The target is a bacterial transcription regulator of the TetR family.

Target sequence: MSEKKREIISAAAELIHTKGYEATKLSDIMQASDIGKGQFYHYFSSKRELGLTIVDYYAEMWDRELIQGVFHSSFSAEKKMENMLEWAVNYHVSTQALSGCPFGNLAIEMSEHDEEFRLKINNLIDQWINHLADVMKDLRGEDQALQHARVVVAQIEGGILLMKNYQDISILKDIIAMIRLNYLDKGE

Starting minibinder: MTLKEFMLELIKEKRGEKFVPAFDAYLDFVERSGISLEEFVRSDGIPVMLGPKVFKKAMKFIK

Predicted structure:
Amino acid sequence: MSEKKREIISAAAELIHTKGYEATKLSDIMQASDIGKGQFYHYFSSKRELGLTIVDYYAEMWDRELIQGVFHSSFSAEKKMENMLEWAVNYHVSTQALSGCPFGNLAIEMSEHDEEFRLKINNLIDQWINHLADVMKDLRGEDQALQHARVVVAQIEGGILLMKNYQDISILKDIIAMIRLNYLDKGE
Amino acid sequence: MTLKEFMLELIKEKRGEKFVPAFDAYLDFVERSGISLEEFVRSDGIPVMLGPKVFKKAMKFIK
């Protein structure tokens, strides 16, 4: 992939993450990338194609770092849970900071109105939930493992939403600490 | 100056000192998974992670 195409993706992703998909105009992307219409259309047929490509890039990062790096590791279930929680805090704090989860933001904005966005976002969330459910089976047994995984993912995404809404990193950290206590602290 | 130190300075400049510890820990996580930071910066997903200004400066540093 060309360096210019990567720059266009990067500029658009930052704008979409901070101001939303619909509010981001093609002209904003072209200005941020220092390109004209001809250059944009050389790489992408539309803003929508670019938006879907951005979702794919986020999904690729999450697959590499979370699915492969944590869930498919040889670590114990306890260590997988700890690493997933560490990743969730550090990834979301270190990306565009208090702009929220890029998938959570797009899910709220796009999933009712655009089936292709909805299906791509759902596929990633399902992978997260299903792999975490396997960890939950090892931590707590088969009973309600999927339900526990869904609750934890919802708590993390809700924590990121609250972090964004209050502009306060400590809210996410507090929520993650409570998840750790519920699933990793056996009470010695 | 190492690539990691350079990237930490870029995030400090762009987002502020309070975000540096999380980014430091995140880069450590990346390296523990067996990927060098140069490979990380060159990967296809990184443009969406770093944002355009940090991405361009990091790419220039490794060239």

Every structure and outcome here was computed, not measured in a laboratory.

The first round put alanine in place of the binder's Ser33, which had no steady contact, and asparagine in place of Asp44, which formed a salt bridge with target Arg6 and lay against Tyr57, close to Glu60. The pair was predicted to be helpful and became the current lead. Ala33 rested on target Gly69, while Asn44 kept Tyr57 and hydrogen-bonded to Glu60. Relief of repulsion between two acids was a plausible reason, though neither mutation was tested alone.

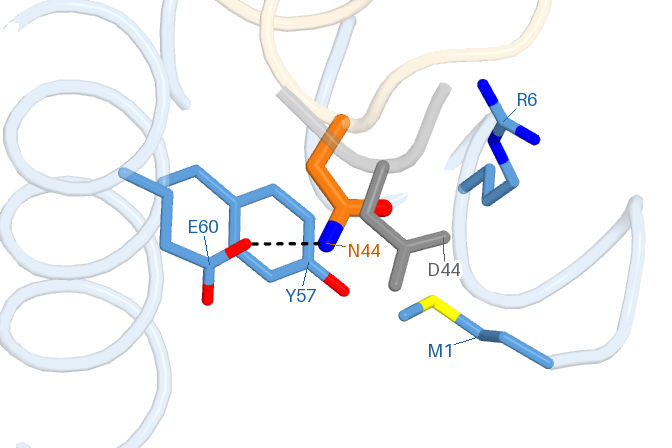
Asparagine (orange) in place of Asp44 (gray), with target Arg6, Tyr57 and Glu60 (blue). In every panel, a dashed line is a polar contact in that particular model; a bond that most other predictions lack is treated as absent in the text.

Round two placed serine in place of Ala25, asparagine in place of Ser43 and serine in place of Pro52. On the target, Ala25 had touched Asn90, Ser43 had made a backbone hydrogen bond with Arg6, and Pro52 had covered Ser10 and Ala11. The set was computed to be unfavorable and was dropped. Ser25 and Asn43 only grazed the target, which may have outweighed Ser52's backbone hydrogen bond with Ser10 and a new salt bridge from binder Lys56 to Glu7.

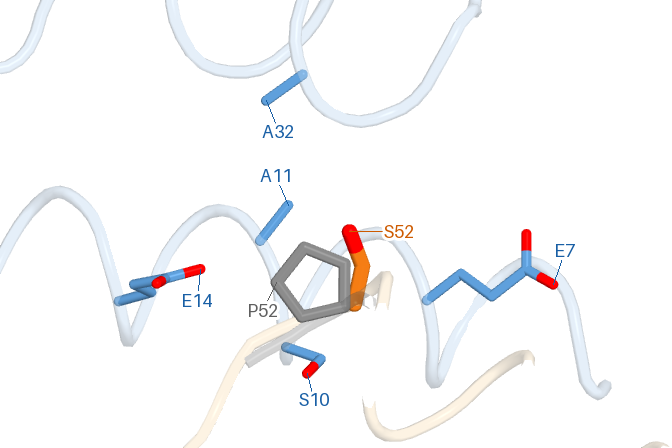
Serine in place of Pro52, with target Ser10, Ala11 and Glu14.

Next came histidine in place of Phe29, whose ring lay against target Glu65, Val70, Asn83 and Trp87. Predicted to be helpful, this mutation joined the current lead. His29 stayed on Trp87 and hydrogen-bonded to the Glu65 backbone, and binder Tyr26 also reached Trp87. This partly polar site apparently suited a ring that could form hydrogen bonds.

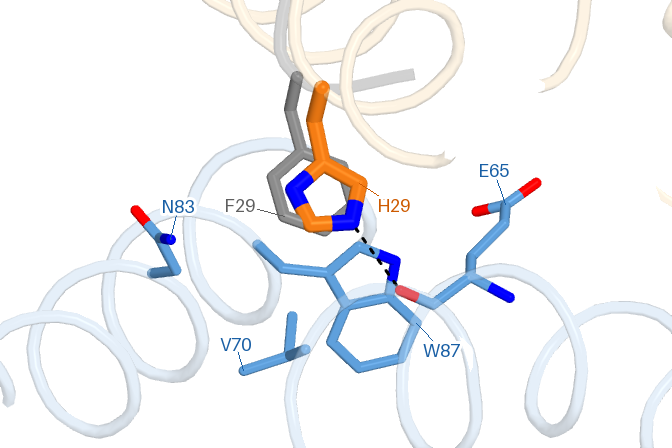
Histidine in place of Phe29, with target Glu65, Val70, Asn83 and Trp87.

Round four tested tyrosine in place of Arg15, which leaned on target Gln96. It was computed to be unfavorable and was not kept. Tyr15 also touched Gln96, and binder Pro52 gained contact with Glu14, so the contacts left the decline unexplained.

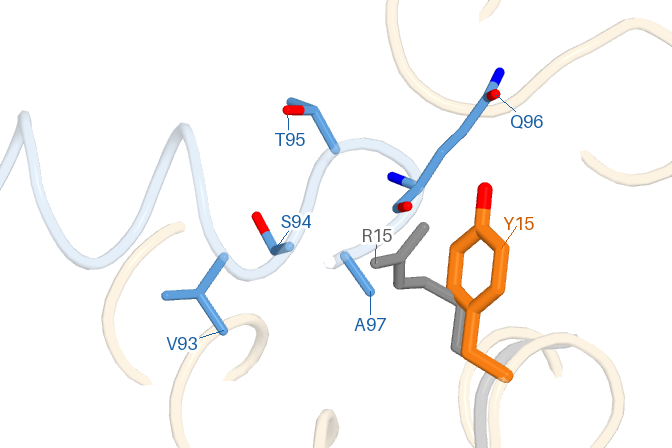
Tyrosine in place of Arg15, with target Thr95, Gln96 and Ala97.

Round five tried leucine in place of Asn44, which hydrogen-bonded to target Arg6 and Glu60 and lay on Tyr57. The prediction was that this was harmful, so asparagine stayed. Leu44 touched Met1, Arg6, Ile9 and Tyr57, but the binder's Pro47 lost its packing on Ser10, and its Val48 left Ala13 and Tyr57. Greasy contact probably could not make up for the lost hydrogen bonds and disturbed neighbors.

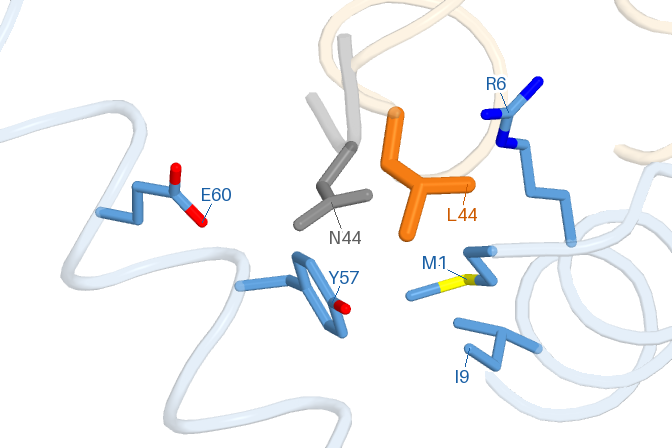
Leucine in place of Asn44, with target Arg6, Ile9, Tyr57 and Glu60.

In round six, glutamate stood in place of Lys53, which had no lasting contact with the target. The charge reversal was predicted to be harmless but no gain, and the current lead stood. Glu53 likewise made no steady contact, which likely explained the tolerance, although some contacts elsewhere with target Arg64 and Ser10 faded.

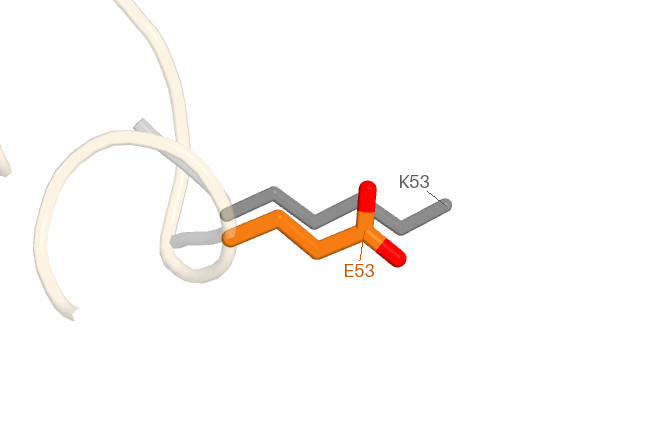
Glutamate in place of Lys53, with no target residue close enough to draw.

Round seven combined threonine in place of Glu39, the salt-bridge partner of target Arg64, with proline in place of Ser43, whose backbone bonded to target Arg6. The pair was computed to be strongly unfavorable and was discarded. The binder could no longer be placed with confidence. Threonine lacks the charge and proline constrains the backbone, so either could have been responsible.

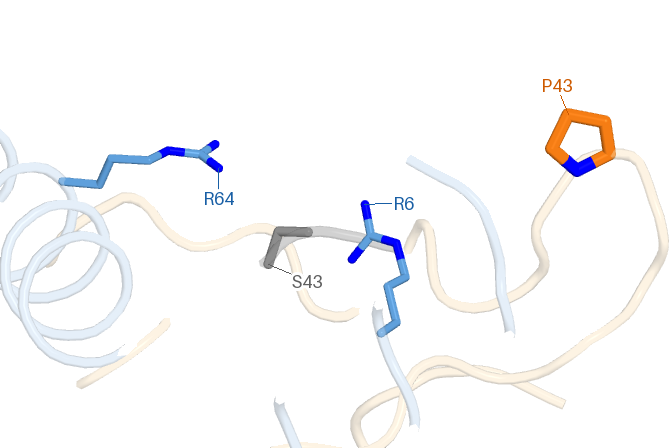
Proline in place of Ser43, laid onto the earlier pose, with target Arg6 and Arg64.

Round eight introduced glutamate in place of Met49, which nestled against target Met61, Tyr91 and Thr95. This was predicted to be very harmful, and methionine remained. No reliable binding arrangement emerged, probably because a charge is costly to bury among largely nonpolar side chains.

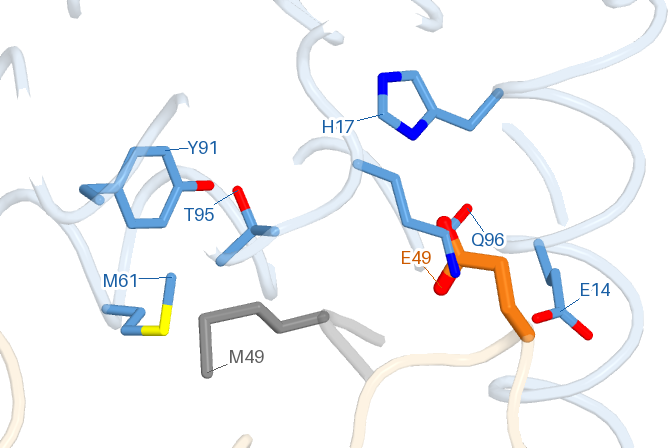
Glutamate in place of Met49, laid onto the earlier pose, with target Met61, Tyr91 and Thr95.

The ninth mutation was arginine in place of Phe19, which sat on target Val93 and Ile169. Computed to be highly unfavorable, it was set aside. The binder's position became uncertain, suggesting that this hydrophobic patch needed a nonpolar partner.

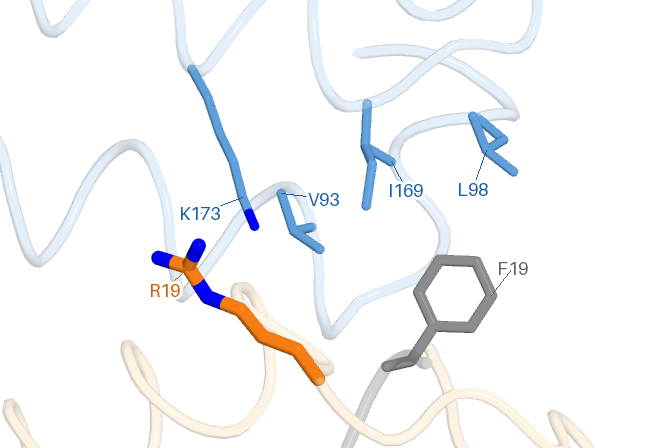
Arginine in place of Phe19, laid onto the earlier pose, with target Val93, Leu98 and Ile169.

Round ten brought tyrosine in place of Arg15, serine in place of Ile46 and isoleucine in place of Met59. Arg15 had rested on target Gln96, Ile46 had no steady contact, and Met59 only brushed target Glu3. Together they were predicted to be helpful, and all entered the current lead. Tyr15 covered Gln96 and Ala97, while Ser46 and Ile59 lightly touched Arg6. Binder Val41 regained a backbone hydrogen bond with Arg6 and Pro52 reached Glu14, although Val48 lost a hydrogen bond with Tyr58 and Met49 left Met61. Since Tyr15 alone had been unfavorable, the gain presumably depended on one or both companions.

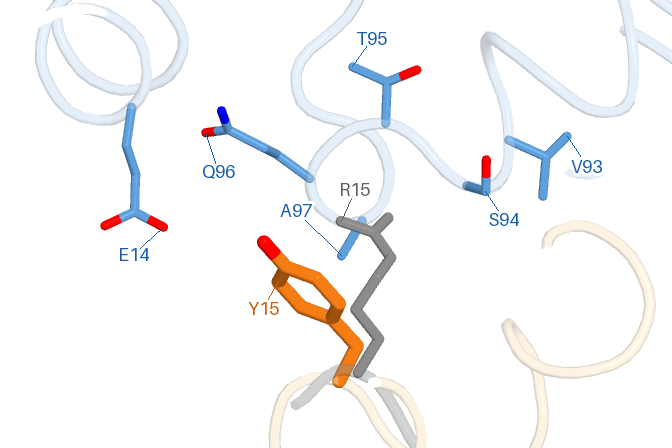
Tyrosine in place of Arg15, with target Ser94, Gln96 and Ala97.

Round eleven examined valine in place of Ala25, which faced target Asn90. Although modest in size, the mutation was computed to be very unfavorable, and alanine was retained. Val25 still touched Asn90, but binder Asn44 lost its hydrogen bond to Glu60. A branched side chain may have crowded a close fit, though the contacts hardly explained so large a decline.

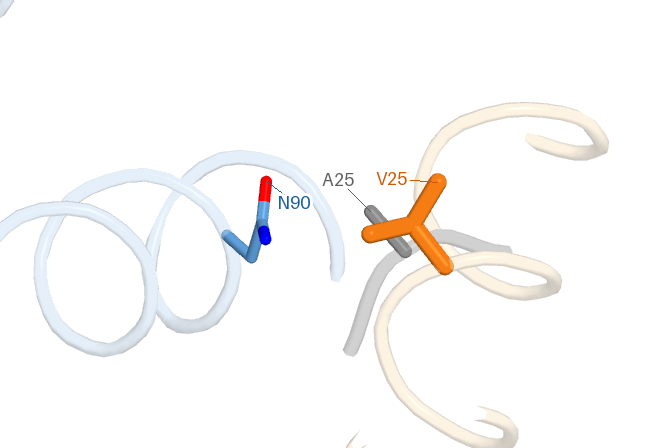
Valine in place of Ala25, with target Asn90.

Round twelve paired glutamate in place of Val41, whose backbone bonded to target Arg6, with asparagine in place of Ile59, which skimmed target Glu3 and Arg6. The result was predicted to be severely harmful and was not carried forward. No dependable model of the complex remained. Both mutations removed nonpolar side chains that may have supported the binder's own fold.

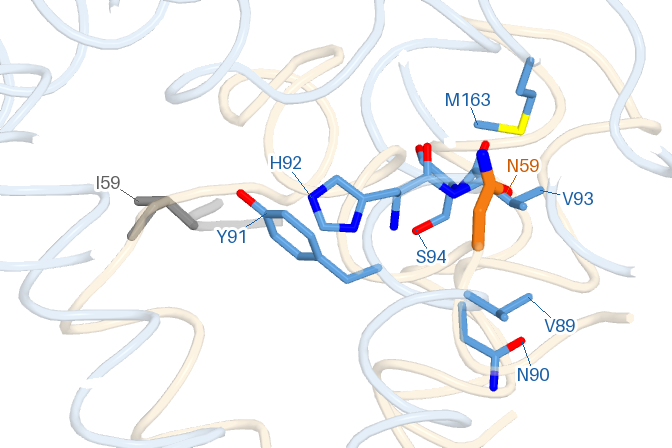
Asparagine in place of Ile59, laid onto the earlier pose, with target Asn90, Val93 and Ser94.

Round thirteen used glutamate in place of Arg32, histidine in place of Val48 and glutamine in place of Met49. On the target, Arg32 had just reached Glu86, Val48 had fitted against Ala13, Tyr57 and Tyr58, and Met49 had touched Tyr91 and Ser94. The trio was computed to be strongly unfavorable and was dropped. The binder lacked a trustworthy placement. Polar groups at 48 and 49 were likely culprits, echoing round eight, but an acid near Glu86 could also have contributed.

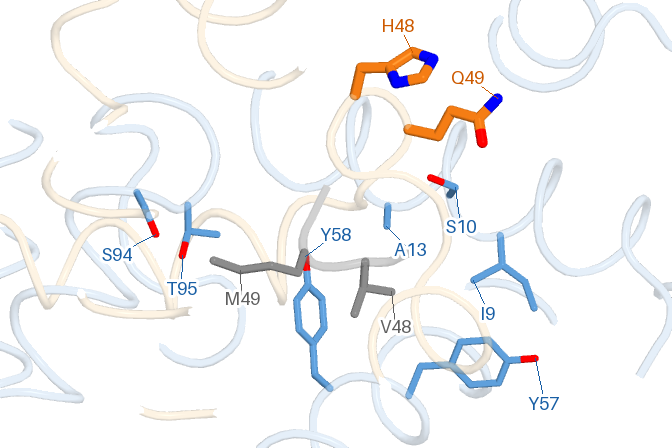
Histidine in place of Val48 and glutamine in place of Met49, laid onto the earlier pose, with target Ala13, Tyr57, Tyr58 and Ser94.

Round fourteen tested alanine in place of Val41, which met target Arg6 through a backbone hydrogen bond. This was predicted to be very harmful, so valine stayed. Ala41 held no steady contact, and binder Tyr15 slipped off Ala97. Because alanine offers the same backbone groups, valine's bulk probably helped position them, an idea also consistent with round twelve.

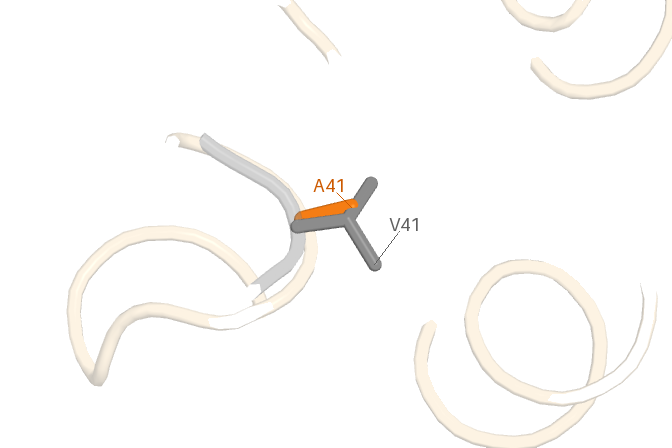
Alanine in place of Val41, with the old binder laid onto the new pose and no target residue close enough to draw.

Round fifteen put tyrosine in place of Phe23, which lay on target Ser94, and lysine in place of Glu39, which formed a salt bridge with target Arg64. The pair, computed to be highly unfavorable, was discarded. Tyr23 kept Ser94, but Lys39 had no steady contact, and the binder lost Tyr15's contact with Gln96, Tyr26's with Trp87 and Asn44's hydrogen bond to Glu60. Repulsion between lysine and Arg64 was a reasonable suspect, though it was not isolated.

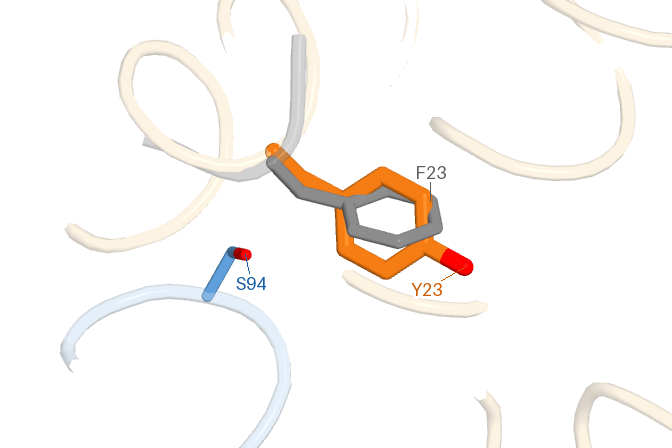
Tyrosine in place of Phe23, with target Ser94.

Round sixteen tried methionine in place of Arg32, which grazed target Glu86, and valine in place of Pro52, which covered target Ser10, Ala11 and Glu14. These were predicted to be very harmful, leaving the current lead unchanged. The binding arrangement was again uncertain. Proline may have shaped the start of its helix, but losing Arg32 could also have mattered.

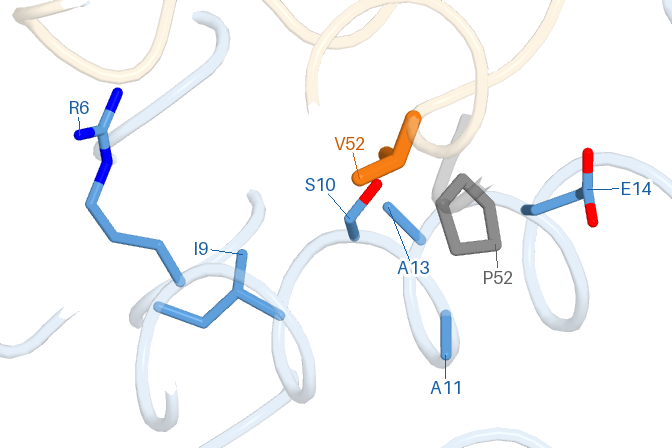
Valine in place of Pro52, laid onto the earlier pose, with target Ser10, Ala11 and Glu14.

The best design overall came from round ten and carried Tyr15, His29, Ala33, Asn44, Ser46 and Ile59. It was computed to be far more favorable than the start, with a confidently modelled interface.

Final minibinder: MTLKEFMLELIKEKYGEKFVPAFDAYLDHVERAGISLEEFVRSNGSPVMLGPKVFKKAIKFIK

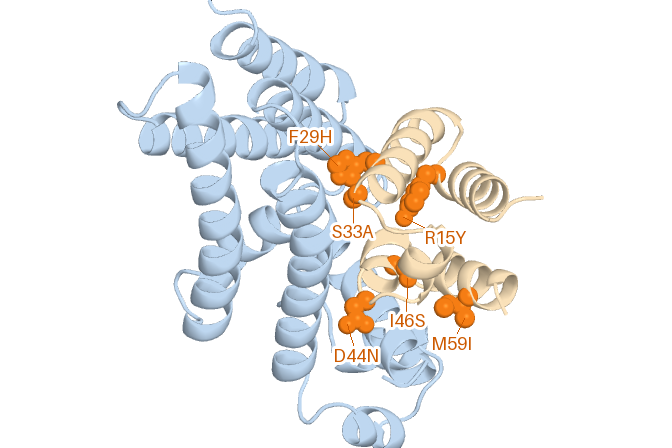
The final complex, with the target pale blue, the binder pale orange and side chains that differ from the start as orange spheres.

For this target, the predictions favored nonpolar binder side chains on its hydrophobic patches: Phe19 on Val93, Leu98 and Ile169, Val48 on Ala13, Tyr57 and Tyr58, and Met49 on Tyr91. Near target Glu65 and Trp87, they favored rings able to hydrogen-bond, as Tyr26 and His29 did. They also favored a small residue at binder position 25, facing target Asn90, and a neutral polar one at 44, beside target Glu60.

Binder residues 41 to 43 held target Arg6 through backbone hydrogen bonds, apparently aided by valine at 41, while Pro47 and Pro52 lay against target Ser10. Salt bridges joined the binder's Lys14, Glu39 and Lys63 to the target's Glu14, Arg64 and Glu3, respectively. The predictions argued most clearly against charge at binder positions 19 and 49, valine at 25, alanine at 41 and leucine at 44. With less certainty, since these mutations came in groups, they also discouraged giving up Glu39, Ser43, Val48 or Pro52.